# Mutating a minibinder against the ascorbate-specific PTS system EIIA component

The starting design is a 93-residue minibinder that lays two helices across its target, the ascorbate-specific PTS system EIIA component from Bacillota. The structures and binding effects described here may be plausible, but all are computed and none is measured.

Target sequence: MLEELVNTEDIELGLQTNDWEDAIRKSSRRLLEKGAIEQRYVESMIDVVKETGPYFVLGNHIALAHTRPENGATKLGMSFTTLNPPIEFGSENFDPIKLIITFSATDSKAHLLVMSELASILSDEEILEELFRSKTEEAFLSTLINALDE

Starting binder sequence: MSEREERRNREELEAAVAIANLIIRNAERAVEEGEDINPENFRRSVRYYLIEVYDYADISDEEFKELEKKYEERVDEVIRIYREYRAKRRARQ

A model of the two together, with the target as the first chain:
């Protein structure tokens, strides 16, 4: 599934941001431009973090930025953004964040399947290090796709 | 329910909880490597994804209650080990 969702236009390496809120806003731009999410989806993610803390931090310096589909998801979408410099989200144990994965889905089955595929990729530390070291979007994408084929 | 249906259901549930398992595994690794975790944030994150399983997977209230209990016990164990590790580290300082 991920191989059909993501191309090099969905990958942005070395994004500079001011803080965690700016990071969420800037990393969401690609899904906004594609029409996969509405602006209120971005505001919802920020509001939940302000109210309850960084609920979507997965550990290993990774954030999976998403919220409930009814808050403005309009189709399935995914983007990958590496941060330079990495940004603190206030999670203490897994700060700073190096990678934000922005995700939207409108179908429950697609949602769960994508989450399962991501978990498989993100559980492999060698793959994660290769992703963090990527210097081009093409190399990043190749690493993702090759991880799925295994 | 047939054996084939039970196996299929188990496979779907295992896929649905994959992110919760990843968060626990990342927390376990952090503790083993001597890193600090935030127990409240850790518990909250795991619970968030269990609620997603309940919302998006076709599981009963009874199945969710069993899942919730299983994962709360796993979270409790990681936090217990973390706190013991911190206590030992402080005693040496």
């Amino acid at each position: 599934m991920l191989e059909e969702l993501v191309n090099t236009e969905d990958i942005e390496l070395g994004l500079q941001t001011n803080d965690w809120e700016d990071a969420i806003r800037k990393s969401s731009r690609r899904l906004l431009e594609k029409g996969a999410i509405e602006q209120r989806y971005v505001e919802s993610m920020i509001d939940v973090v302000k109210e309850t803390g960084p609920y979507f931090v997965l550990g290993n310096h990774i954030a999976l930025a998403h919220t409930r589909p009814e808050n403005g998801a309009t189709k399935l979408g995914m983007s990958f953004t590496t941060l330079n410099p990495p940004i603190e989200f206030g999670s203490e144990n897994f700060d700073p964040i190096k990678l934000i994965i922005t995700f939207s889905a409108t179908d429950s089955k697609a949602h769960l399947l994508v989450m399962s595929e991501l978990a498989s990729i993100l559980s492999d530390e060698e793959i994660l290090e290769e992703l963090f070291r990527s210097k081009t979007e093409e190399a990043f994408l190749s690493t993702l796709i090759n991880a799925l084929d295994e | 329910m047939s054996e084939r249906e039970e196996r299929r259901n188990r496979e779907e549930l295992e896929a649905a909880v994959a992110i919760a398992n990843l968060i626990i595994r990342n927390a376990e690794r952090a503790v083993e490597e001597g890193e600090d975790i935030n127990p409240e944030n850790f518990r909250r994150s795991v619970r968030y994804y269990l609620i997603e399983v309940y919302d998006y997977a076709d599981i009963s209230d009874e199945e969710f209650k069993e899942l919730e209990k299983k994962y709360e016990e796993r979270v409790d164990e990681v936090i217990r080990i973390y706190r013991e590790y911190r206590a030992k580290r402080r005693a040496r300082q």

The binder's first helix sets Ala16, Ile19, Leu22 and Ile23 against a hydrophobic surface that includes target Leu58, Leu112, Met115 and Leu122. On the second helix, Tyr48 and Tyr49 rest on target loops, Glu52 hydrogen bonds to target His66 and His111, and Tyr56 sits between target Pro69 and the helix carrying His111. Salt bridges join binder Arg29 to target Glu125 and binder Asp55 to target Arg68.

Each candidate is made from the best design so far, called the parent, and compared with it.

## Ala27 to Gln, Asn41 to Glu and Tyr48 to Met

What happens when two side chains grow longer and an aromatic ring gives way to methionine? The predicted effect is positive. Binder Ala27 only grazes target Phe94, whereas Gln27 lies against it and hydrogen bonds to target Asn93. Binder Asn41 hardly reaches the same loop, while Glu41 hydrogen bonds to target Ser91 and the backbone of Glu92 and Asn93. Met48 keeps the old tyrosine's contact with target Tyr55.

Nearby, binder Asn38 gains a backbone hydrogen bond to target Asn93, though binder Ile37 loses its contact there and Ser45 loses its bond to target Tyr55. A carboxylate suits a loop's exposed backbone amides, so a better hold on this loop is a plausible explanation, but no single mutation can take the credit. All three carry forward.

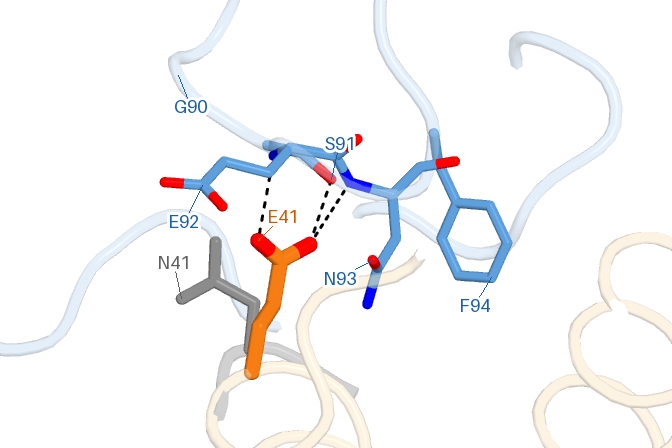
Binder Asn41 to Glu beside target Gly90 through Phe94, with the old side chain in gray, the new one in orange and target residues in blue. The close-ups each come from a single predicted structure, whose polar contacts are dashed; only those that persist from model to model count as bonds in the text.

## Tyr49 to Trp

How does a larger aromatic ring fare in the second helix? This mutation has a positive predicted effect. In the parent, binder Tyr49 touches target Tyr55, Phe56, Leu58 and His66. Tryptophan keeps those neighbours, extends to target Leu64 and Met115, and hydrogen bonds to the backbone of Tyr55. Binder Ile23 also picks up target Phe94, and binder Met48 meets target Thr52.

The indole probably fills this largely hydrophobic pocket more completely, while its ring NH suits a backbone carbonyl. This candidate becomes the parent.

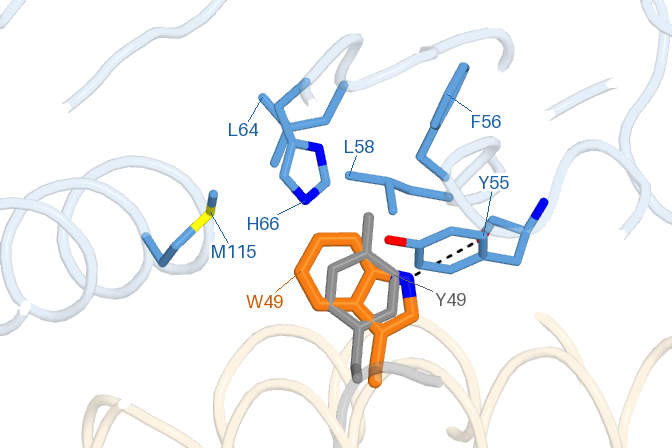
Binder Tyr49 to Trp among target Tyr55, Phe56, Leu58, Leu64, His66 and Met115.

## Arg4 to Glu, Gln27 to Ile and Arg44 to Asn

What comes of replacing two arginines and making position 27 hydrophobic? The predicted effect is neutral, so the parent stays. Binder Ile27 still rests on target Asn93 and Phe94 but cannot make glutamine's hydrogen bond, and binder Leu22 and Asn26 lose some packing. Position 4 has no lasting target contact in either form, and position 44 only brushes target Thr52. In this combination, the hydrogen bond from Gln27 appears dispensable.

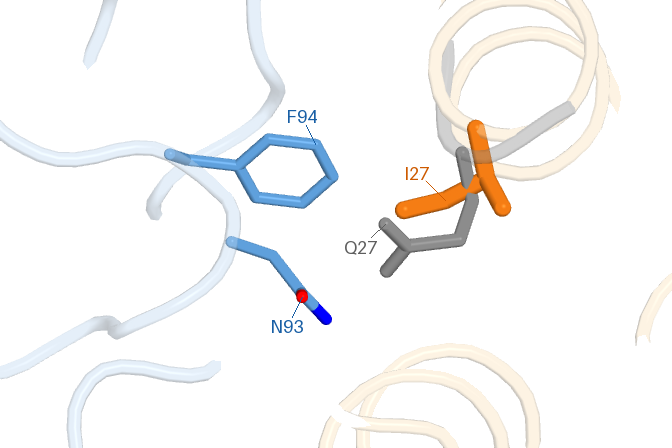
Binder Gln27 to Ile beside target Asn93 and Phe94.

## Ile19 to Met, Gln27 to Thr and Phe42 to Tyr

Does it matter if position 19 lengthens, position 27 shortens and position 42 gains a hydroxyl? Together they leave predicted binding about the same, and none is kept. Binder Met19 adds target Leu64 and Leu118 to the isoleucine's contacts. Meanwhile Thr27 loses the bond to target Asn93 and only skims Phe94, which binder Ile23 also lets go. Position 42 remains marginal, and binder Glu41 comes close to the like charge of target Glu92. Gains and losses may cancel, or each may simply be small.

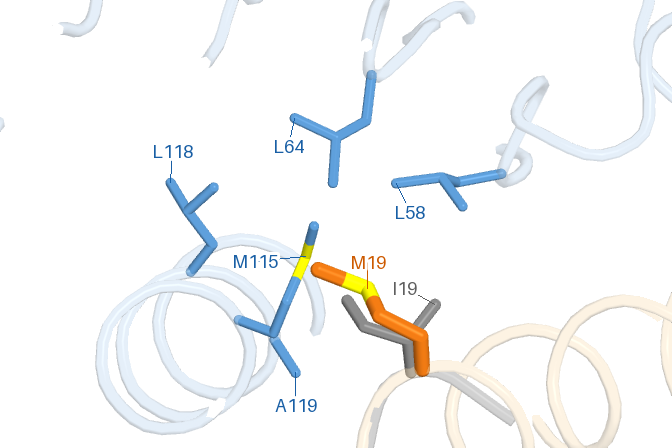
Binder Ile19 to Met among target Leu58, Leu64, Met115, Leu118 and Ala119.

## Arg29 to Lys

Does the kind of positive charge facing target Glu125 make a difference? The swap is neutral in the prediction. Binder Lys29 preserves the salt bridge but gives up arginine's packing against the glutamate, which suggests that this packing adds little. The parent keeps Arg29.

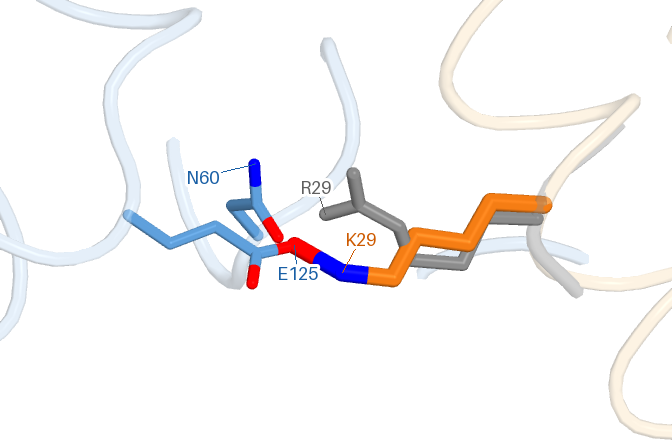
Binder Arg29 to Lys near target Asn60 and Glu125.

## Ile19 to Met

What does methionine at position 19 do by itself? Its predicted effect is again neutral. Like isoleucine, it touches target Leu58, Met115 and Ala119, and it also reaches Leu64 and Leu118, while binder Asn26 loses a hydrogen bond to target Asn60. Isoleucine seems to cover this hydrophobic patch adequately, and it stays. Touching more residues does not necessarily improve a design.

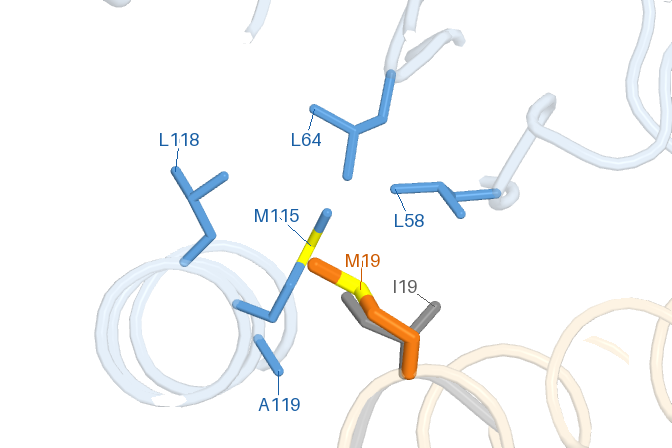
Binder Ile19 to Met with target Leu58, Leu64, Met115, Leu118 and Ala119.

## Ala15 to Ser

How does the interface respond to a hydroxyl at its rim? Predicted binding is essentially unchanged. Alanine and serine at binder position 15 both make only glancing contact with target Leu112 and Ser116. The hydroxyl finds no steady partner on the target, and Ala15 remains.

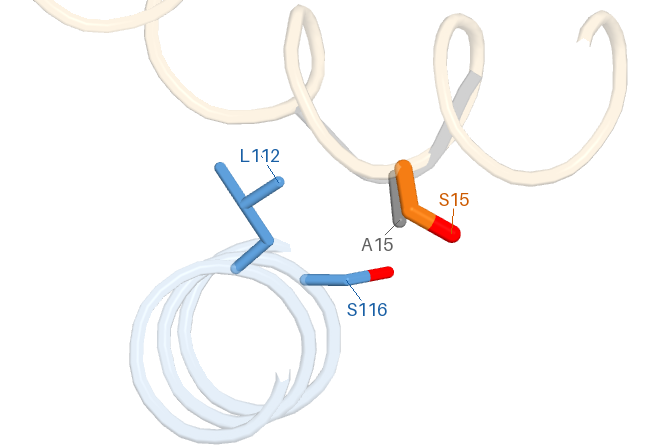
Binder Ala15 to Ser near target Leu112 and Ser116.

## Gln27 to His

What if an imidazole ring replaces the amide at position 27? Here the predicted effect is negative, and Gln27 is retained. Binder His27 still hydrogen bonds to target Asn93 and leans on Phe94, but it no longer packs against Asn93, and binder Ile23 loses contact with Phe94.

Those losses do not fully explain the result, because the neutral candidate containing Thr27 shares them. The rigid ring may fit this loop less comfortably than glutamine, isoleucine or threonine, although the last two are seen only alongside other mutations.

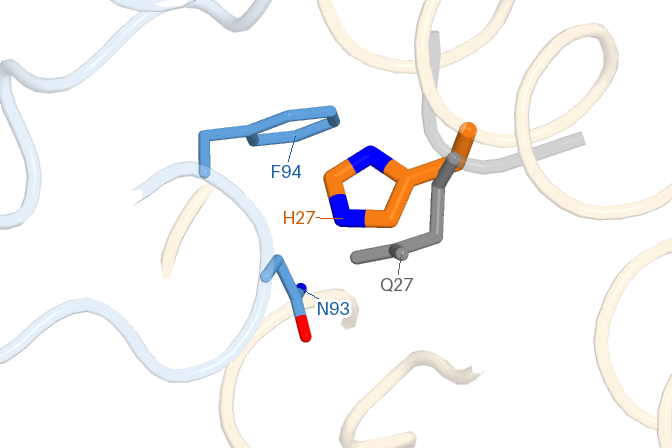
Binder Gln27 to His beside target Asn93 and Phe94.

## Glu11 to Arg

Does reversing a charge early in the first helix register? The predicted effect is neutral. Neither glutamate nor arginine at binder position 11 holds a contact with the target, so the charge probably sits too far away to matter. The parent is unchanged.

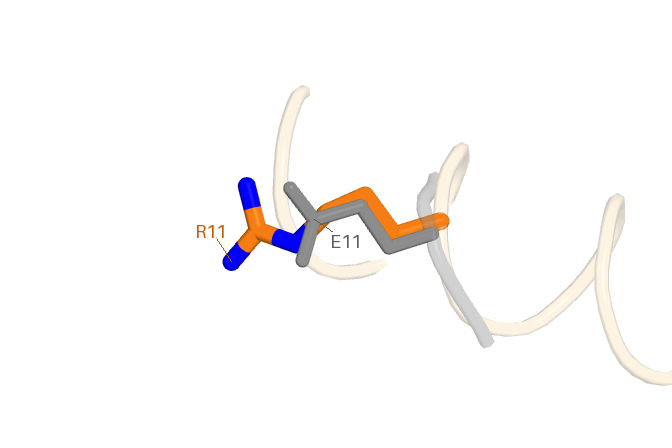
Binder Glu11 to Arg, with no target residue close enough to be drawn.

## Glu12 to Asp

What about shortening the acidic residue next door? This candidate also comes out neutral in the prediction and is set aside. Binder Glu12 only grazes target Lys109 and Leu112, and the shorter aspartate falls out of reach. Such faint contacts apparently contribute little, even when opposite charges are involved.

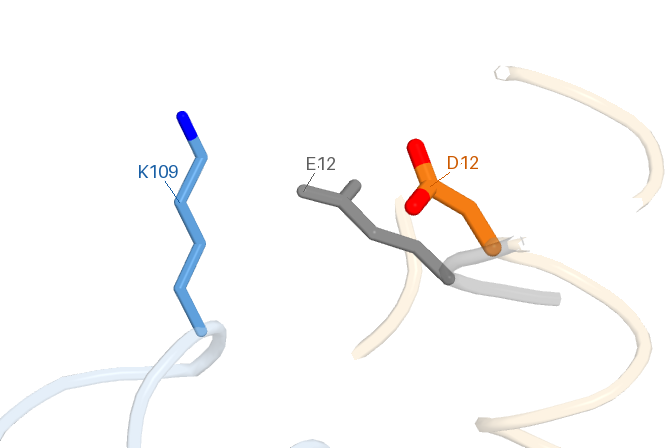
Binder Glu12 to Asp near target Lys109.

## Ile23 to Trp, Glu41 to Thr and Phe42 to Leu

What follows from adding bulk to the first helix while trimming the second? The net predicted effect is neutral, and the parent stands. Despite its size, binder Trp23 makes only light contact where isoleucine sits firmly on target Leu58 and Phe94. Thr41 gives up glutamate's hydrogen bonds to target Ser91, Glu92 and Asn93, and Leu42 has no steady contact.

Elsewhere, binder Ile19 gains target Leu64 and binder Ser45 gains target Tyr55, while other first-helix contacts slip. The contacts do not explain why so much loss is tolerated, but the result cautions against crediting Glu41 alone for the first candidate's gain.

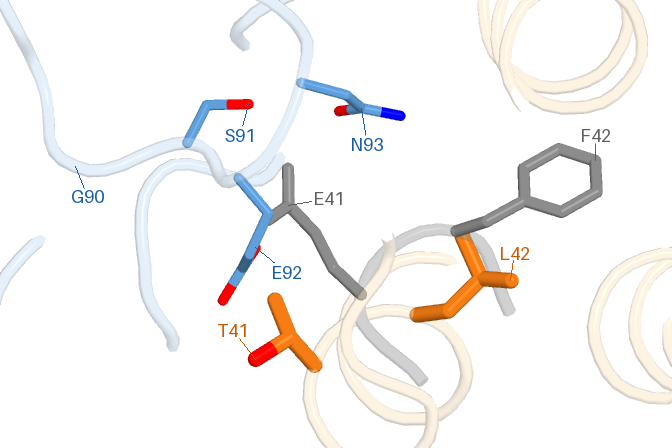
Binder Glu41 to Thr and Phe42 to Leu beside target Gly90, Ser91, Glu92 and Asn93.

## Arg29 to His

How does a shorter, mostly uncharged side chain do at position 29? Predicted binding holds level. Binder His29 scarcely reaches target Glu125, and arginine's salt bridge disappears. Charge pairs at an interface's edge often add little because water competes for both partners, which would fit the results for both lysine and histidine. Arg29 stays.

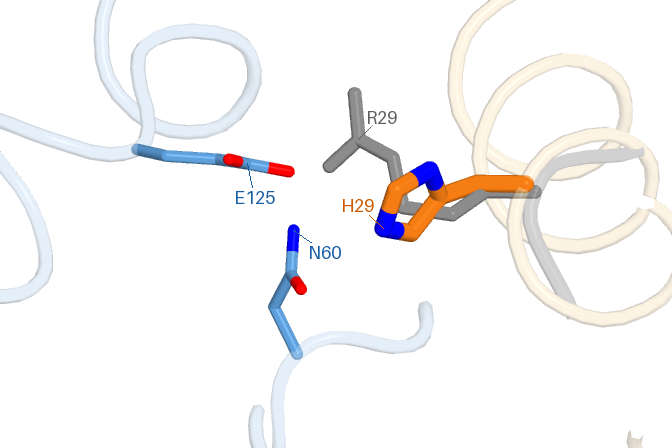
Binder Arg29 to His near target Asn60 and Glu125.

## Arg44 to Asn

What does asparagine at position 44 do without its earlier companions? Alone, it has a neutral predicted effect and is not adopted. Binder Arg44 hydrogen bonds to the backbone of target Thr52 in the starting design, but in the current parent it merely brushes that residue, as does asparagine. There seems to be little left to lose.

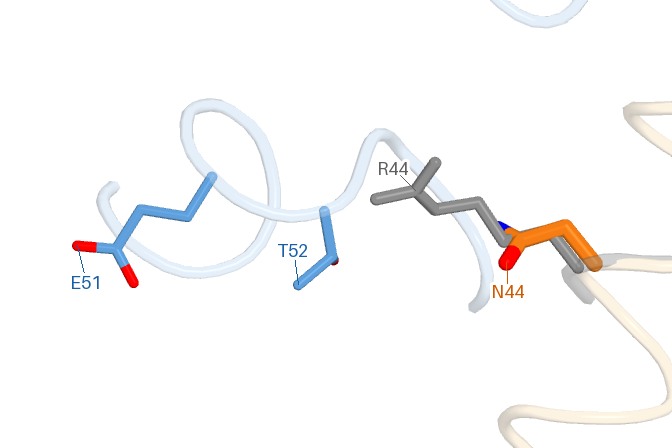
Binder Arg44 to Asn near target Glu51 and Thr52.

## Asp55 to Arg

What happens when the charge facing target Arg68 is reversed? The predicted effect is neutral. Binder Asp55 forms a salt bridge with that arginine, whereas Arg55 packs against it and brings like charges together. Arginines can stack, and water can screen their repulsion, so the new contact may offset the lost pairing. The parent retains Asp55.

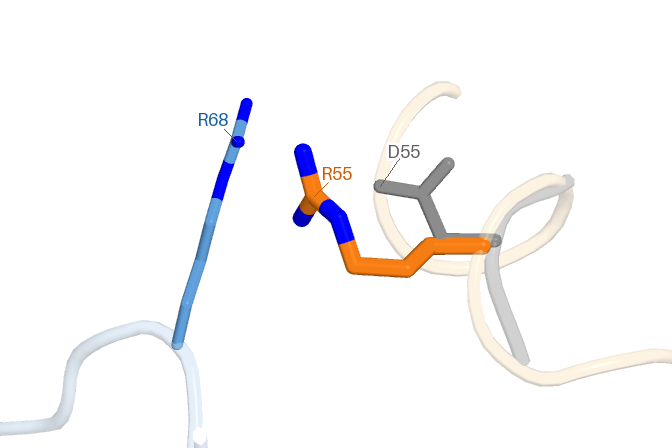
Binder Asp55 to Arg beside target Arg68.

## Glu52 to Pro

How does proline fare at position 52 of the second helix? The mutation has a negative predicted effect and is dropped. Binder Glu52 hydrogen bonds to target Tyr55, His66 and His111, whereas proline makes no lasting target contact. Binder Ala16 also loses target Leu112, and binder Asn26 loses target Phe94.

A carboxylate is well suited to accepting hydrogen bonds from histidines, so losing that network is a likely cause. Proline also lacks the backbone NH that a helix relies on, and this candidate cannot separate the two costs.

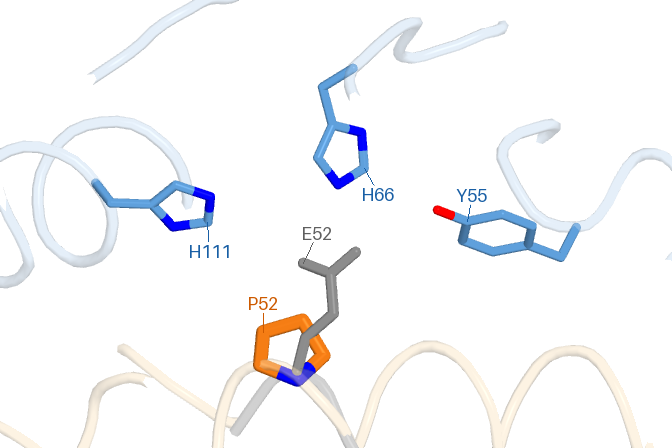
Binder Glu52 to Pro with target Tyr55, His66 and His111.

## Arg25 to Lys, Phe42 to Trp and Tyr56 to Leu

What results from swapping a basic residue, enlarging one ring and removing another? The predicted effect is strongly negative, and the parent stays. Binder Leu56 keeps the tyrosine's contacts with target Ser108, His111 and Leu112 but misses Pro69. Lys25 loses a faint contact with target Ser123, and Trp42, like phenylalanine, only skims target Asn93. Binder Gln27 also loses its hydrogen bond, Asn26 leaves target Phe94, and Glu41 approaches the like charge of target Glu92.

Aromatic rings pack well against proline, making the loss of Tyr56 a reasonable suspect. However, bulky Trp42 could be disturbing the contacts around target Asn93, and none of these mutations is tested alone.

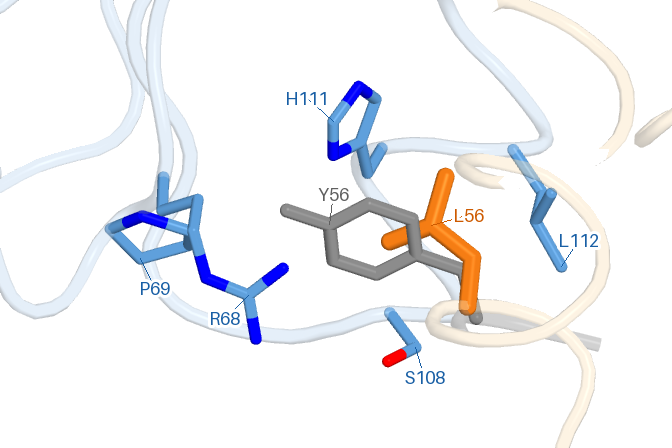
Binder Tyr56 to Leu among target Arg68, Pro69, Ser108, His111 and Leu112.

## The final design: Ala27 to Gln, Asn41 to Glu, Tyr48 to Met and Tyr49 to Trp

The best design overall is the second candidate, which carries these four mutations. Their predicted effect relative to the start is positive, and the interface is modelled with confidence.

Final binder sequence: MSEREERRNREELEAAVAIANLIIRNQERAVEEGEDINPEEFRRSVRMWLIEVYDYADISDEEFKELEKKYEERVDEVIRIYREYRAKRRARQ

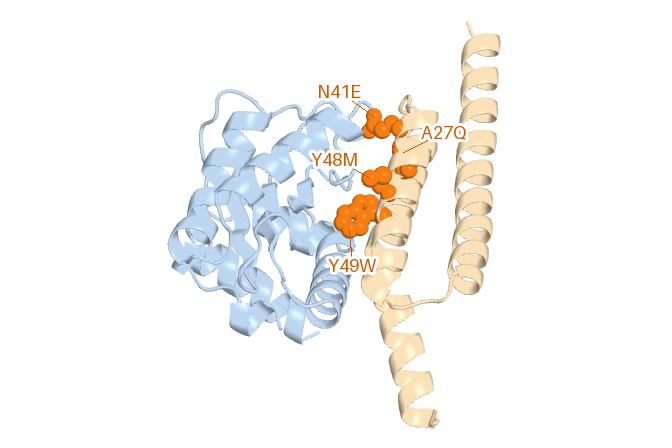
The whole final complex, with the target in pale blue, the binder in pale orange and side chains that differ from the start as orange spheres.

## What this target wants from a binder

The predictions favor a hydrophobic centre around target Leu58 and Met115, covered by binder Ile19, Leu22, Ile23 and especially Trp49, the only mutation to give a gain by itself. Beside it, they favor keeping binder Glu52 against target His66 and His111 and, less certainly, Tyr56 against target Pro69. Binder Gln27 and Glu41, which hydrogen bond to the target loop around Asn93, are favored as a group with Met48, though neither appears indispensable.

Binder positions 11, 12, 15, 29, 44 and 55 tolerate the substitutions tried, even those that break salt bridges. The predictions argue against histidine at 27, proline at 52 and, most strongly, the combination of Lys25, Trp42 and Leu56.